Student: The target is an AA1-like domain-containing protein from Dothideomycetes, possibly just one domain of it: MFSKLTILALPALAAAASCPAPPSPPSNPSCGSTHPKWTLDPINLSSYYTYTSPSASGPKLGSFSFTFATDQVDYEAQCSGSSVNPQGIFYGSQVFECVTPGGSGSKTTSFSFDSASSVVSVNTTFTCCDVCDVVYTTIGSVKIDLECETSTWRNPDWVAGELYSNTTTVCEPGAATVQL

The starting design is a 94-residue minibinder: GELVYEKELIFVVKGKEYKGTLKIYKEEDEERPGYIYYRLKLYIPELNANVIMYYDYEEGLTFEEIFKLQMAEYMDIIYEHILLPKVEELEKAQ

In silico complex, binder last:
Amino acid sequence: MFSKLTILALPALAAAASCPAPPSPPSNPSCGSTHPKWTLDPINLSSYYTYTSPSASGPKLGSFSFTFATDQVDYEAQCSGSSVNPQGIFYGSQVFECVTPGGSGSKTTSFSFDSASSVVSVNTTFTCCDVCDVVYTTIGSVKIDLECETSTWRNPDWVAGELYSNTTTVCEPGAATVQL
Amino acid sequence: GELVYEKELIFVVKGKEYKGTLKIYKEEDEERPGYIYYRLKLYIPELNANVIMYYDYEEGLTFEEIFKLQMAEYMDIIYEHILLPKVEELEKAQ
């Protein structure tokens, strides 16, 4: 009976409208899929290693970027991260935020890159309607394979306090797809 | 890691100003309890530039001093190999 009196509260409950009906159907019918297809293209990797003596390393800089797409949404994320430390590029598998169109809190993409295994891990969050608070998250990984060239410059007149050498690696742009 | 410092910064690249943020996180080494280090993250959204650096814990320094020491060591590499290419990439897209 009082559940009946809550008929106003029941139908008027915002919970029944937690995701208001959109004025048109969702633009992407694959949005709620549990088996999305990911594309990372182009993938760019470069590194710049320095040495301050024949046996002492200096900073190691790495830059990694890609454009991320999932068939769940119609937009792409621009993912880019750089690492500067003496241990090696991307030591510790740090997480980087990508840039997405619209920039809302419900549309986020982040990644990490393990340079030792060549594995990219992506965490992407999105909604399937513009005005609802239902948030979907997809997490996955892909191993990449890039063609890279390495070159080394040495300081021919090296003295202590100057750069001893640097080693530059540049990779041809690559691509990866994964069906999750 | 605990966020212990945050500051807005202006980076000047090829005569143009780019707004970014510095965040410093306090980290404890999982394998060596009590061993503290800092993770510094520079983010410049207009350039899509994310740069991570580390600094071993040192008593007596403010976070601003820690940042200045890292910039004294790495700014030339960051500018030449990260910021300049990102600005040039942005200019080509325009």

How does it sit?

Tutor: Every structure and effect here is computed, not measured. The binder's fourth strand pairs with a target strand, N50 and I52 making backbone hydrogen bonds to target S82 and V84. Further along, binder Y54 and R39 hydrogen-bond to target Q94. Alongside, the binder's helix lays Y74, I77, I78, H81 and I82 over a mostly hydrophobic patch that includes target Y48, P59, L61 and V84, while its K86 hydrogen-bonds to target S80.

Student: What does Y54→F/Y74→W do to the binder?

Tutor: It is predicted to leave binding about the same. Without the hydroxyl, F54 loses its hydrogen bonds to target Q94 and the Y91 backbone, but still rests against N85 and Q94. W74 keeps target P59 and V84 and also reaches N85 and P86. The changes may cancel, or neither may matter much.

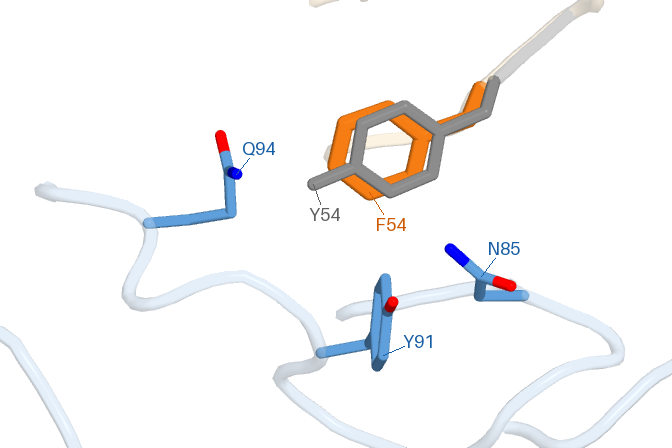
Y54→F beside target N85, Y91 and Q94, with the old side chain gray, the new one orange and target residues blue. Here and below, any dashes link polar atoms that lie close in one sampled model; the text counts only contacts that most of the models share.

Student: What about N50→Q?

Tutor: This substitution is predicted to boost binding. Like asparagine, Q50 hydrogen-bonds to target E97 and the S80 backbone, pairs with S82 and lies against F96. Elsewhere, binder R39 loses its bond to target Q94. The longer side chain might place its amide more comfortably, but the contacts don't explain the gain. This design becomes the running best.

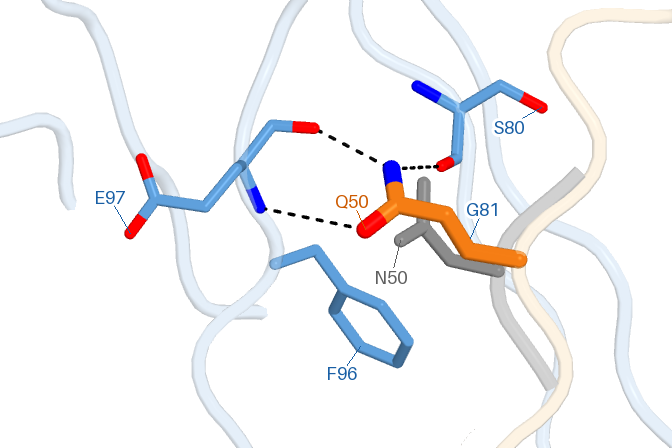
N50→Q with target S80, G81, F96 and E97.

Student: And Q50→H/Y54→T on that design?

Tutor: The pair is predicted to diminish binding. H50 keeps all of glutamine's contacts, while T54 replaces the ring's packing against target N85 with a hydrogen bond. Losing aromatic surface is a plausible cost, though the histidine could also be responsible.

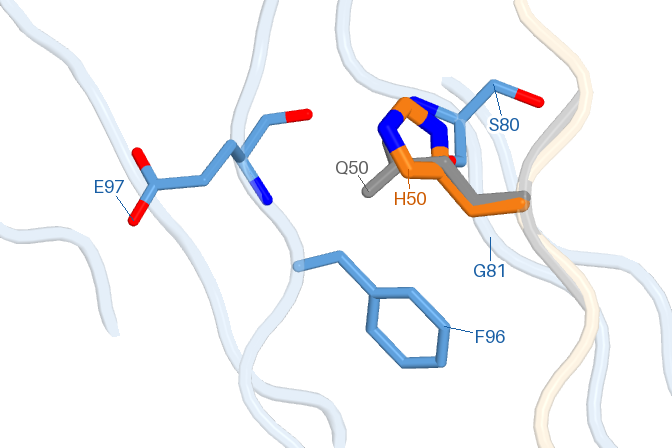
Q50→H with target S80, G81, F96 and E97.

Student: How does I82→V fare in the helix?

Tutor: A boost in binding is predicted. Valine, one carbon smaller, stays against target L61 but gives up S82, and binder Q50 now also packs against target E97. Perhaps a compact hydrophobic side chain lets the helix and strand settle more snugly. The running best now carries Q50 and V82.

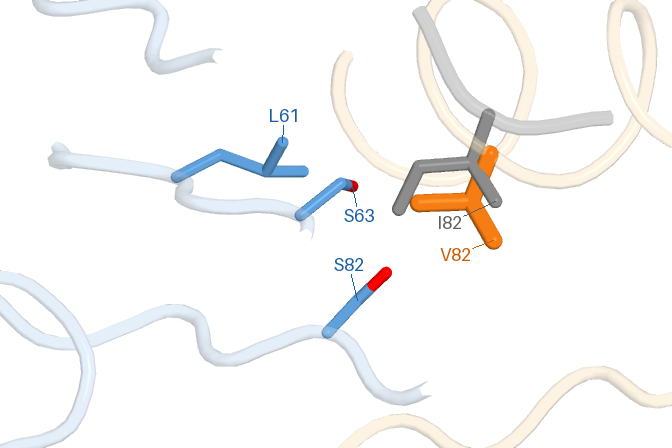
I82→V with target L61, S63 and S82.

Student: What happens with Q50→P/H81→V?

Tutor: Predicted binding diminishes sharply. The binder can no longer be placed reliably, so there are no new contacts to compare. Proline lacks both the backbone NH used in strand pairing and glutamine's hydrogen-bonding side chain. Valine may also cover target Y48 and L61 less well than H81 does. Either could contribute.

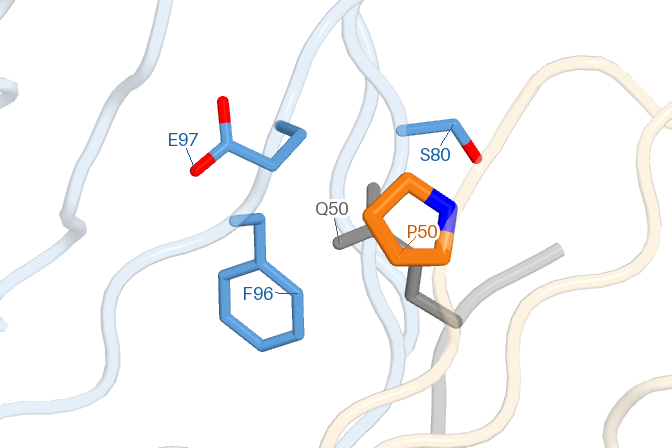
Q50→P laid onto the earlier design's pose, with target S80, F96 and E97.

Student: And I77→F/V82→A?

Tutor: Together they are predicted to diminish binding. F77 keeps isoleucine's partners, target Y48 and L61, and adds T50, P59 and K60. A82, however, only grazes target L61, S63 and S82. Alanine may leave a gap, or the ring may be too bulky for its place.

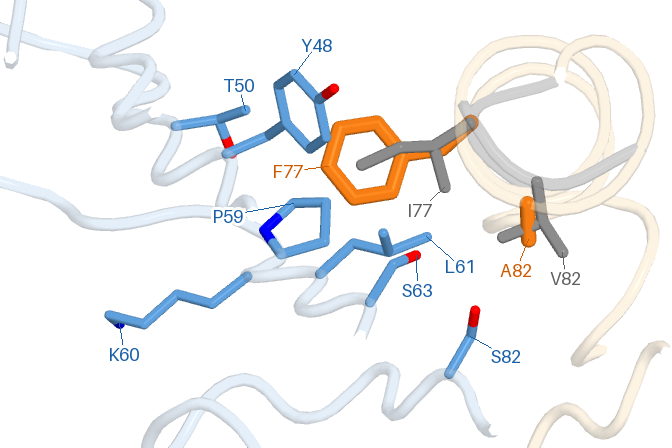
I77→F/V82→A with target Y48, T50, P59, K60, L61, S63 and S82, the old binder laid onto the new pose.

Student: What comes of Y54→W/T62→S?

Tutor: This design is predicted to boost binding. W54 gives up tyrosine's side-chain hydrogen bonds and its contact with target Q94, keeps packing against N85 and Y91, and adds P86 and a backbone bond to V84. Binder D29 and E31 also close on target Y91, D29 with a hydrogen bond. The broad indole seems the likelier cause, since loop position 62 has no lasting target contact with either residue, but the two aren't separated. Both join the running best.

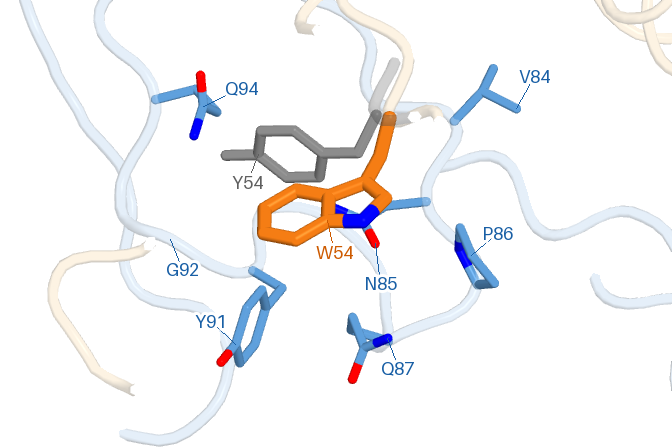
Y54→W with target V84, N85, P86, Q87, Y91, G92 and Q94.

Student: What does E73→Q do?

Tutor: Predicted binding is essentially unchanged. Either residue at this helix position just brushes target P59, so the charge seems to matter little. The running best keeps E73.

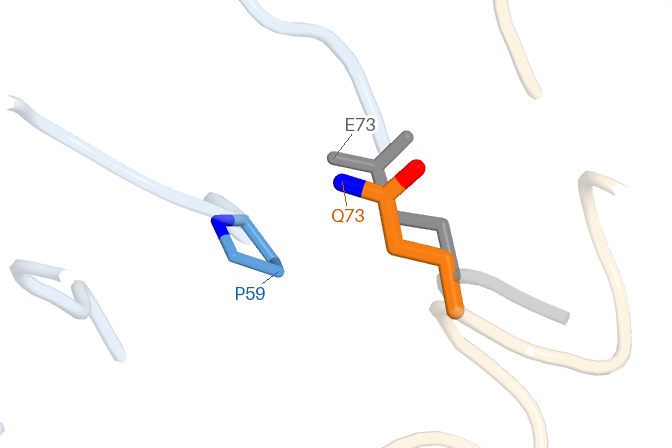
E73→Q beside target P59.

Student: How about M53→L/I78→F?

Tutor: These are predicted to diminish binding greatly. On the strand, L53 touches target V84 as methionine does, but on the helix F78 loses isoleucine's hold on it. Binder V51 gains target S82, while W54 loses its backbone bond to V84, and both W54 and D29 stop packing against Y91. The new shapes may fit poorly around V84 and shift the strand, though neither can be blamed alone.

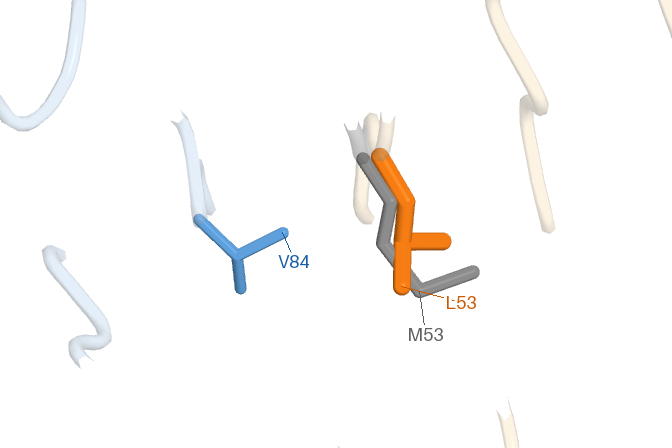
M53→L beside target V84.

Student: And I77→W?

Tutor: It is predicted to diminish binding. Tryptophan keeps target Y48 and reaches T50 and P59, but leaves L61. Phenylalanine here keeps L61 and is also part of a design predicted to be weaker, so the shared problem may be aromatic bulk. Touching more residues need not mean fitting better.

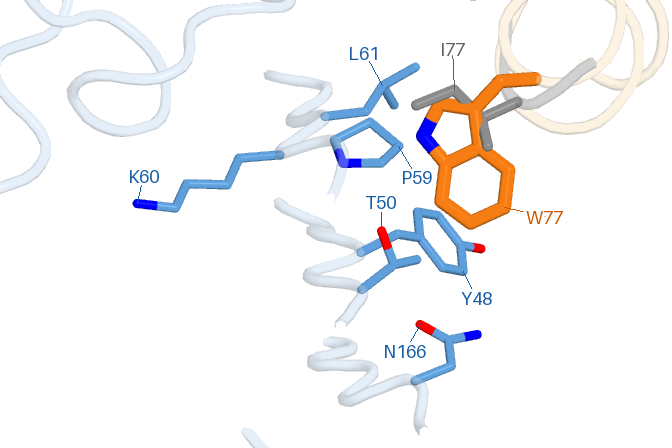
I77→W with target Y48, T50, P59, K60, L61 and N166.

Student: What is the effect of D29→W/K86→Y?

Tutor: Binding is predicted to diminish. D29 hydrogen-bonds and packs against target Y91, whereas W29 hardly reaches it. Y86 preserves lysine's hydrogen bond to target S80, and binder R39 gains packing against Q94. The lost hold on Y91 is a plausible cause, though removing lysine's charge could matter too.

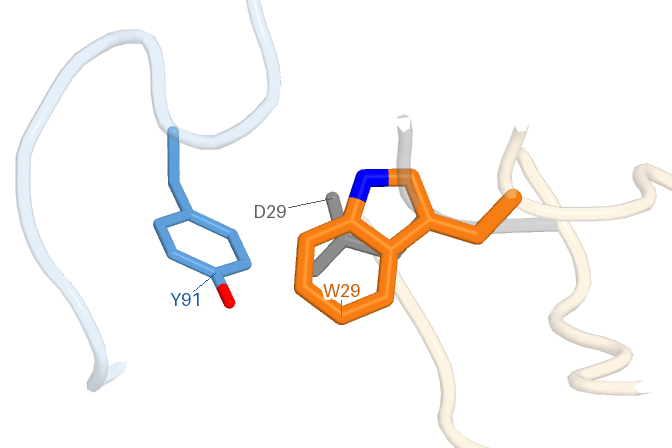
D29→W beside target Y91.

Student: What about Y37→D/R39→T, in the third strand?

Tutor: The prediction is diminished binding. Y37 skims target Q94 and R39 hydrogen-bonds to it, but neither shorter replacement stays in touch with the target. Binder D29 and E31 also let go of target Y91, suggesting that this strand helps position their loop.

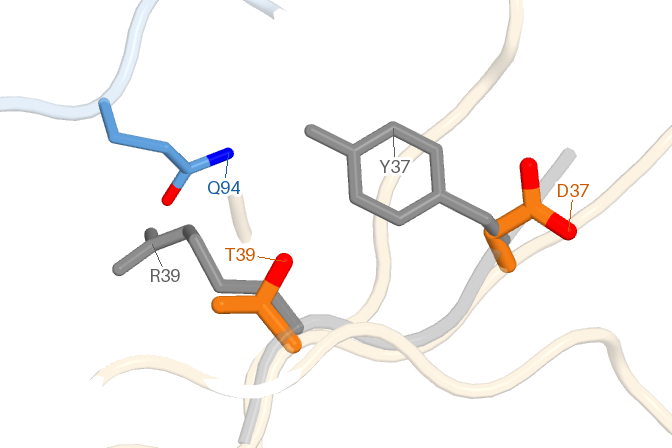
Y37→D/R39→T near target Q94.

Student: And N48→G/Q50→E?

Tutor: This pair is predicted to diminish binding severely, leaving no dependable model of the complex. In the running best, N48 only lightly touches target Q78, S80 and V99, but glycine could loosen the pairing strand. Glutamate at 50 cannot donate the amide's hydrogen bonds and would put a negative charge beside target E97. Both explanations are inferences.

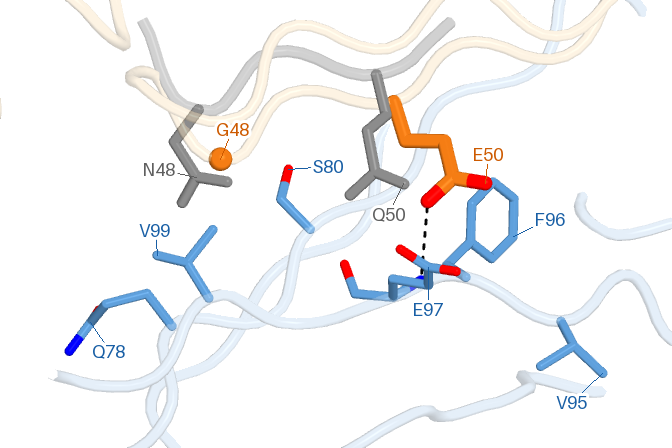
N48→G/Q50→E with target Q78, S80, V95, F96, E97 and V99.

Student: What does Y37→W do by itself?

Tutor: It is predicted to diminish binding. Tyrosine's faint contact with target Q94 goes, and D29 and E31 again lose target Y91. Since that happens in designs with either a smaller or a larger residue at 37, tyrosine may be the right shape to support the loop.

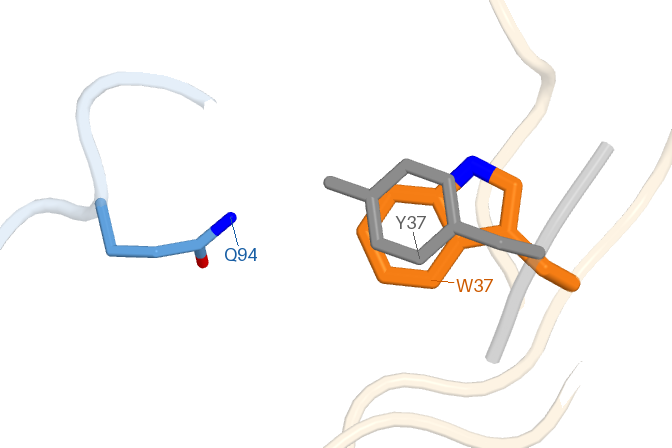
Y37→W near target Q94.

Student: How does V51→L turn out?

Tutor: Binding is predicted to hold about level. Valine only skirts target S82 and V84, whereas leucine packs against S82 and S83. Meanwhile binder I78 loses target V84, so the gain and loss may balance. V51 stays.

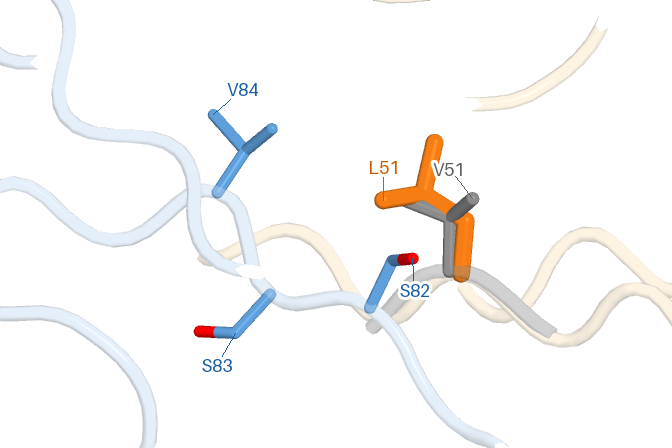
V51→L with target S82, S83 and V84.

Student: What about the reversal Q50→N?

Tutor: It makes little difference to predicted binding. N50 keeps the bonds to the target S80 and S82 backbones and the contact with F96, but loses E97, and binder I78 slips off target V84. Glutamine's earlier advantage therefore seems to depend on the surrounding design. The running best retains Q50.

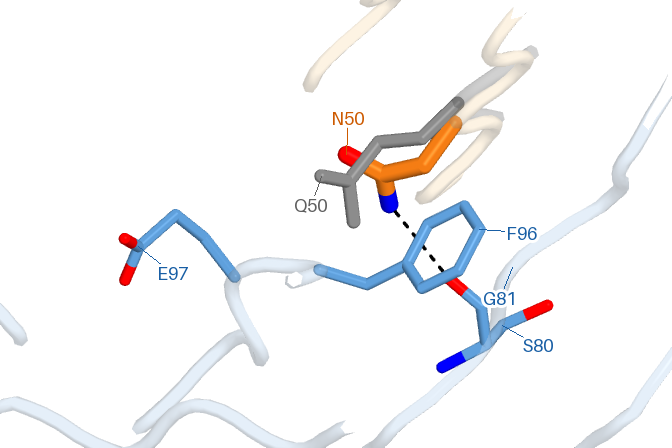
Q50→N with target S80, G81, F96 and E97.

Student: And V82→Q?

Tutor: It is predicted to diminish binding steeply. Glutamine hydrogen-bonds to target S63 and S82 and lies against the latter, but abandons L61. Binder D29 also stops packing against target Y91. The new bonds probably cannot repay the cost of burying a longer, polar side chain and losing hydrophobic contact.

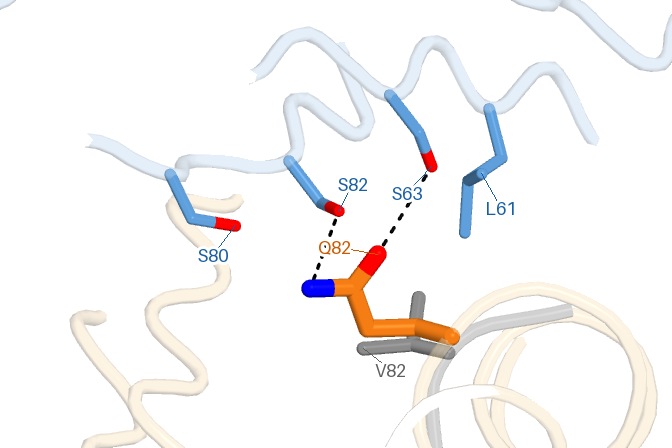
V82→Q with target L61, S63, S80 and S82.

Student: What does Q50→A/Y74→V give?

Tutor: Predicted binding diminishes drastically, and no trustworthy placement emerges. Alanine can still pair through its backbone, but has no side-chain bonds to offer target S80 or E97. Valine removes the ring that covers target P59 and V84. Strand and helix may both lose their grip, in unknown proportions.

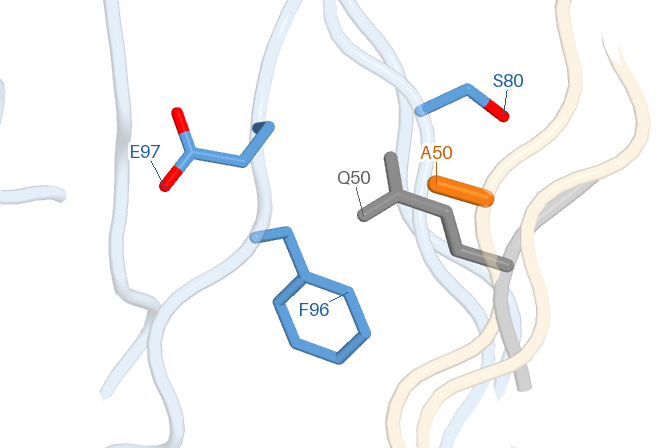
Q50→A laid onto the earlier design's pose, with target S80, F96 and E97.

Student: Which design is best overall?

Tutor: The one carrying N50→Q/Y54→W/T62→S/I82→V. It is predicted to bind far better than the start, with a confidently modelled interface. Its sequence is: GELVYEKELIFVVKGKEYKGTLKIYKEEDEERPGYIYYRLKLYIPELNAQVIMWYDYEEGLSFEEIFKLQMAEYMDIIYEHVLLPKVEELEKAQ

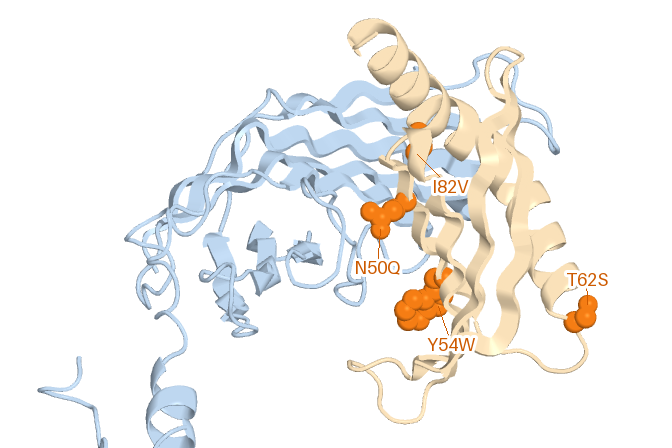
The final complex, with the target pale blue, the binder pale orange and side chains that differ from the start as orange spheres.

Student: So what does this target want from a binder?

Tutor: The predictions favor a strand that pairs with target S82 and V84 through binder positions 50, 52 and 54. Position 50 suits a neutral amide, glutamine or asparagine, near target S80, F96 and E97. I52 supplies hydrophobic contact with target Q94 and F96. Position 54 appears to suit an aromatic ring, with tryptophan against target N85, P86 and Y91 in the best design.

On the helix, they favor an aromatic at 74 over target P59 and V84, isoleucines at 77 and 78, and a compact valine at 82 against target L61. The best design also keeps M53 on target V84, H81 on Y48 and K86 on S80. At the edge, D29 and E31 hold target Y91, apparently supported by Y37, while R39 bonds to target Q94.

They argue against tryptophan at 37 or 77 and glutamine at 82. Proline, glutamate or alanine at 50, phenylalanine at 78 and shortened side chains at 37 and 39 also look risky, though that evidence comes only from paired substitutions.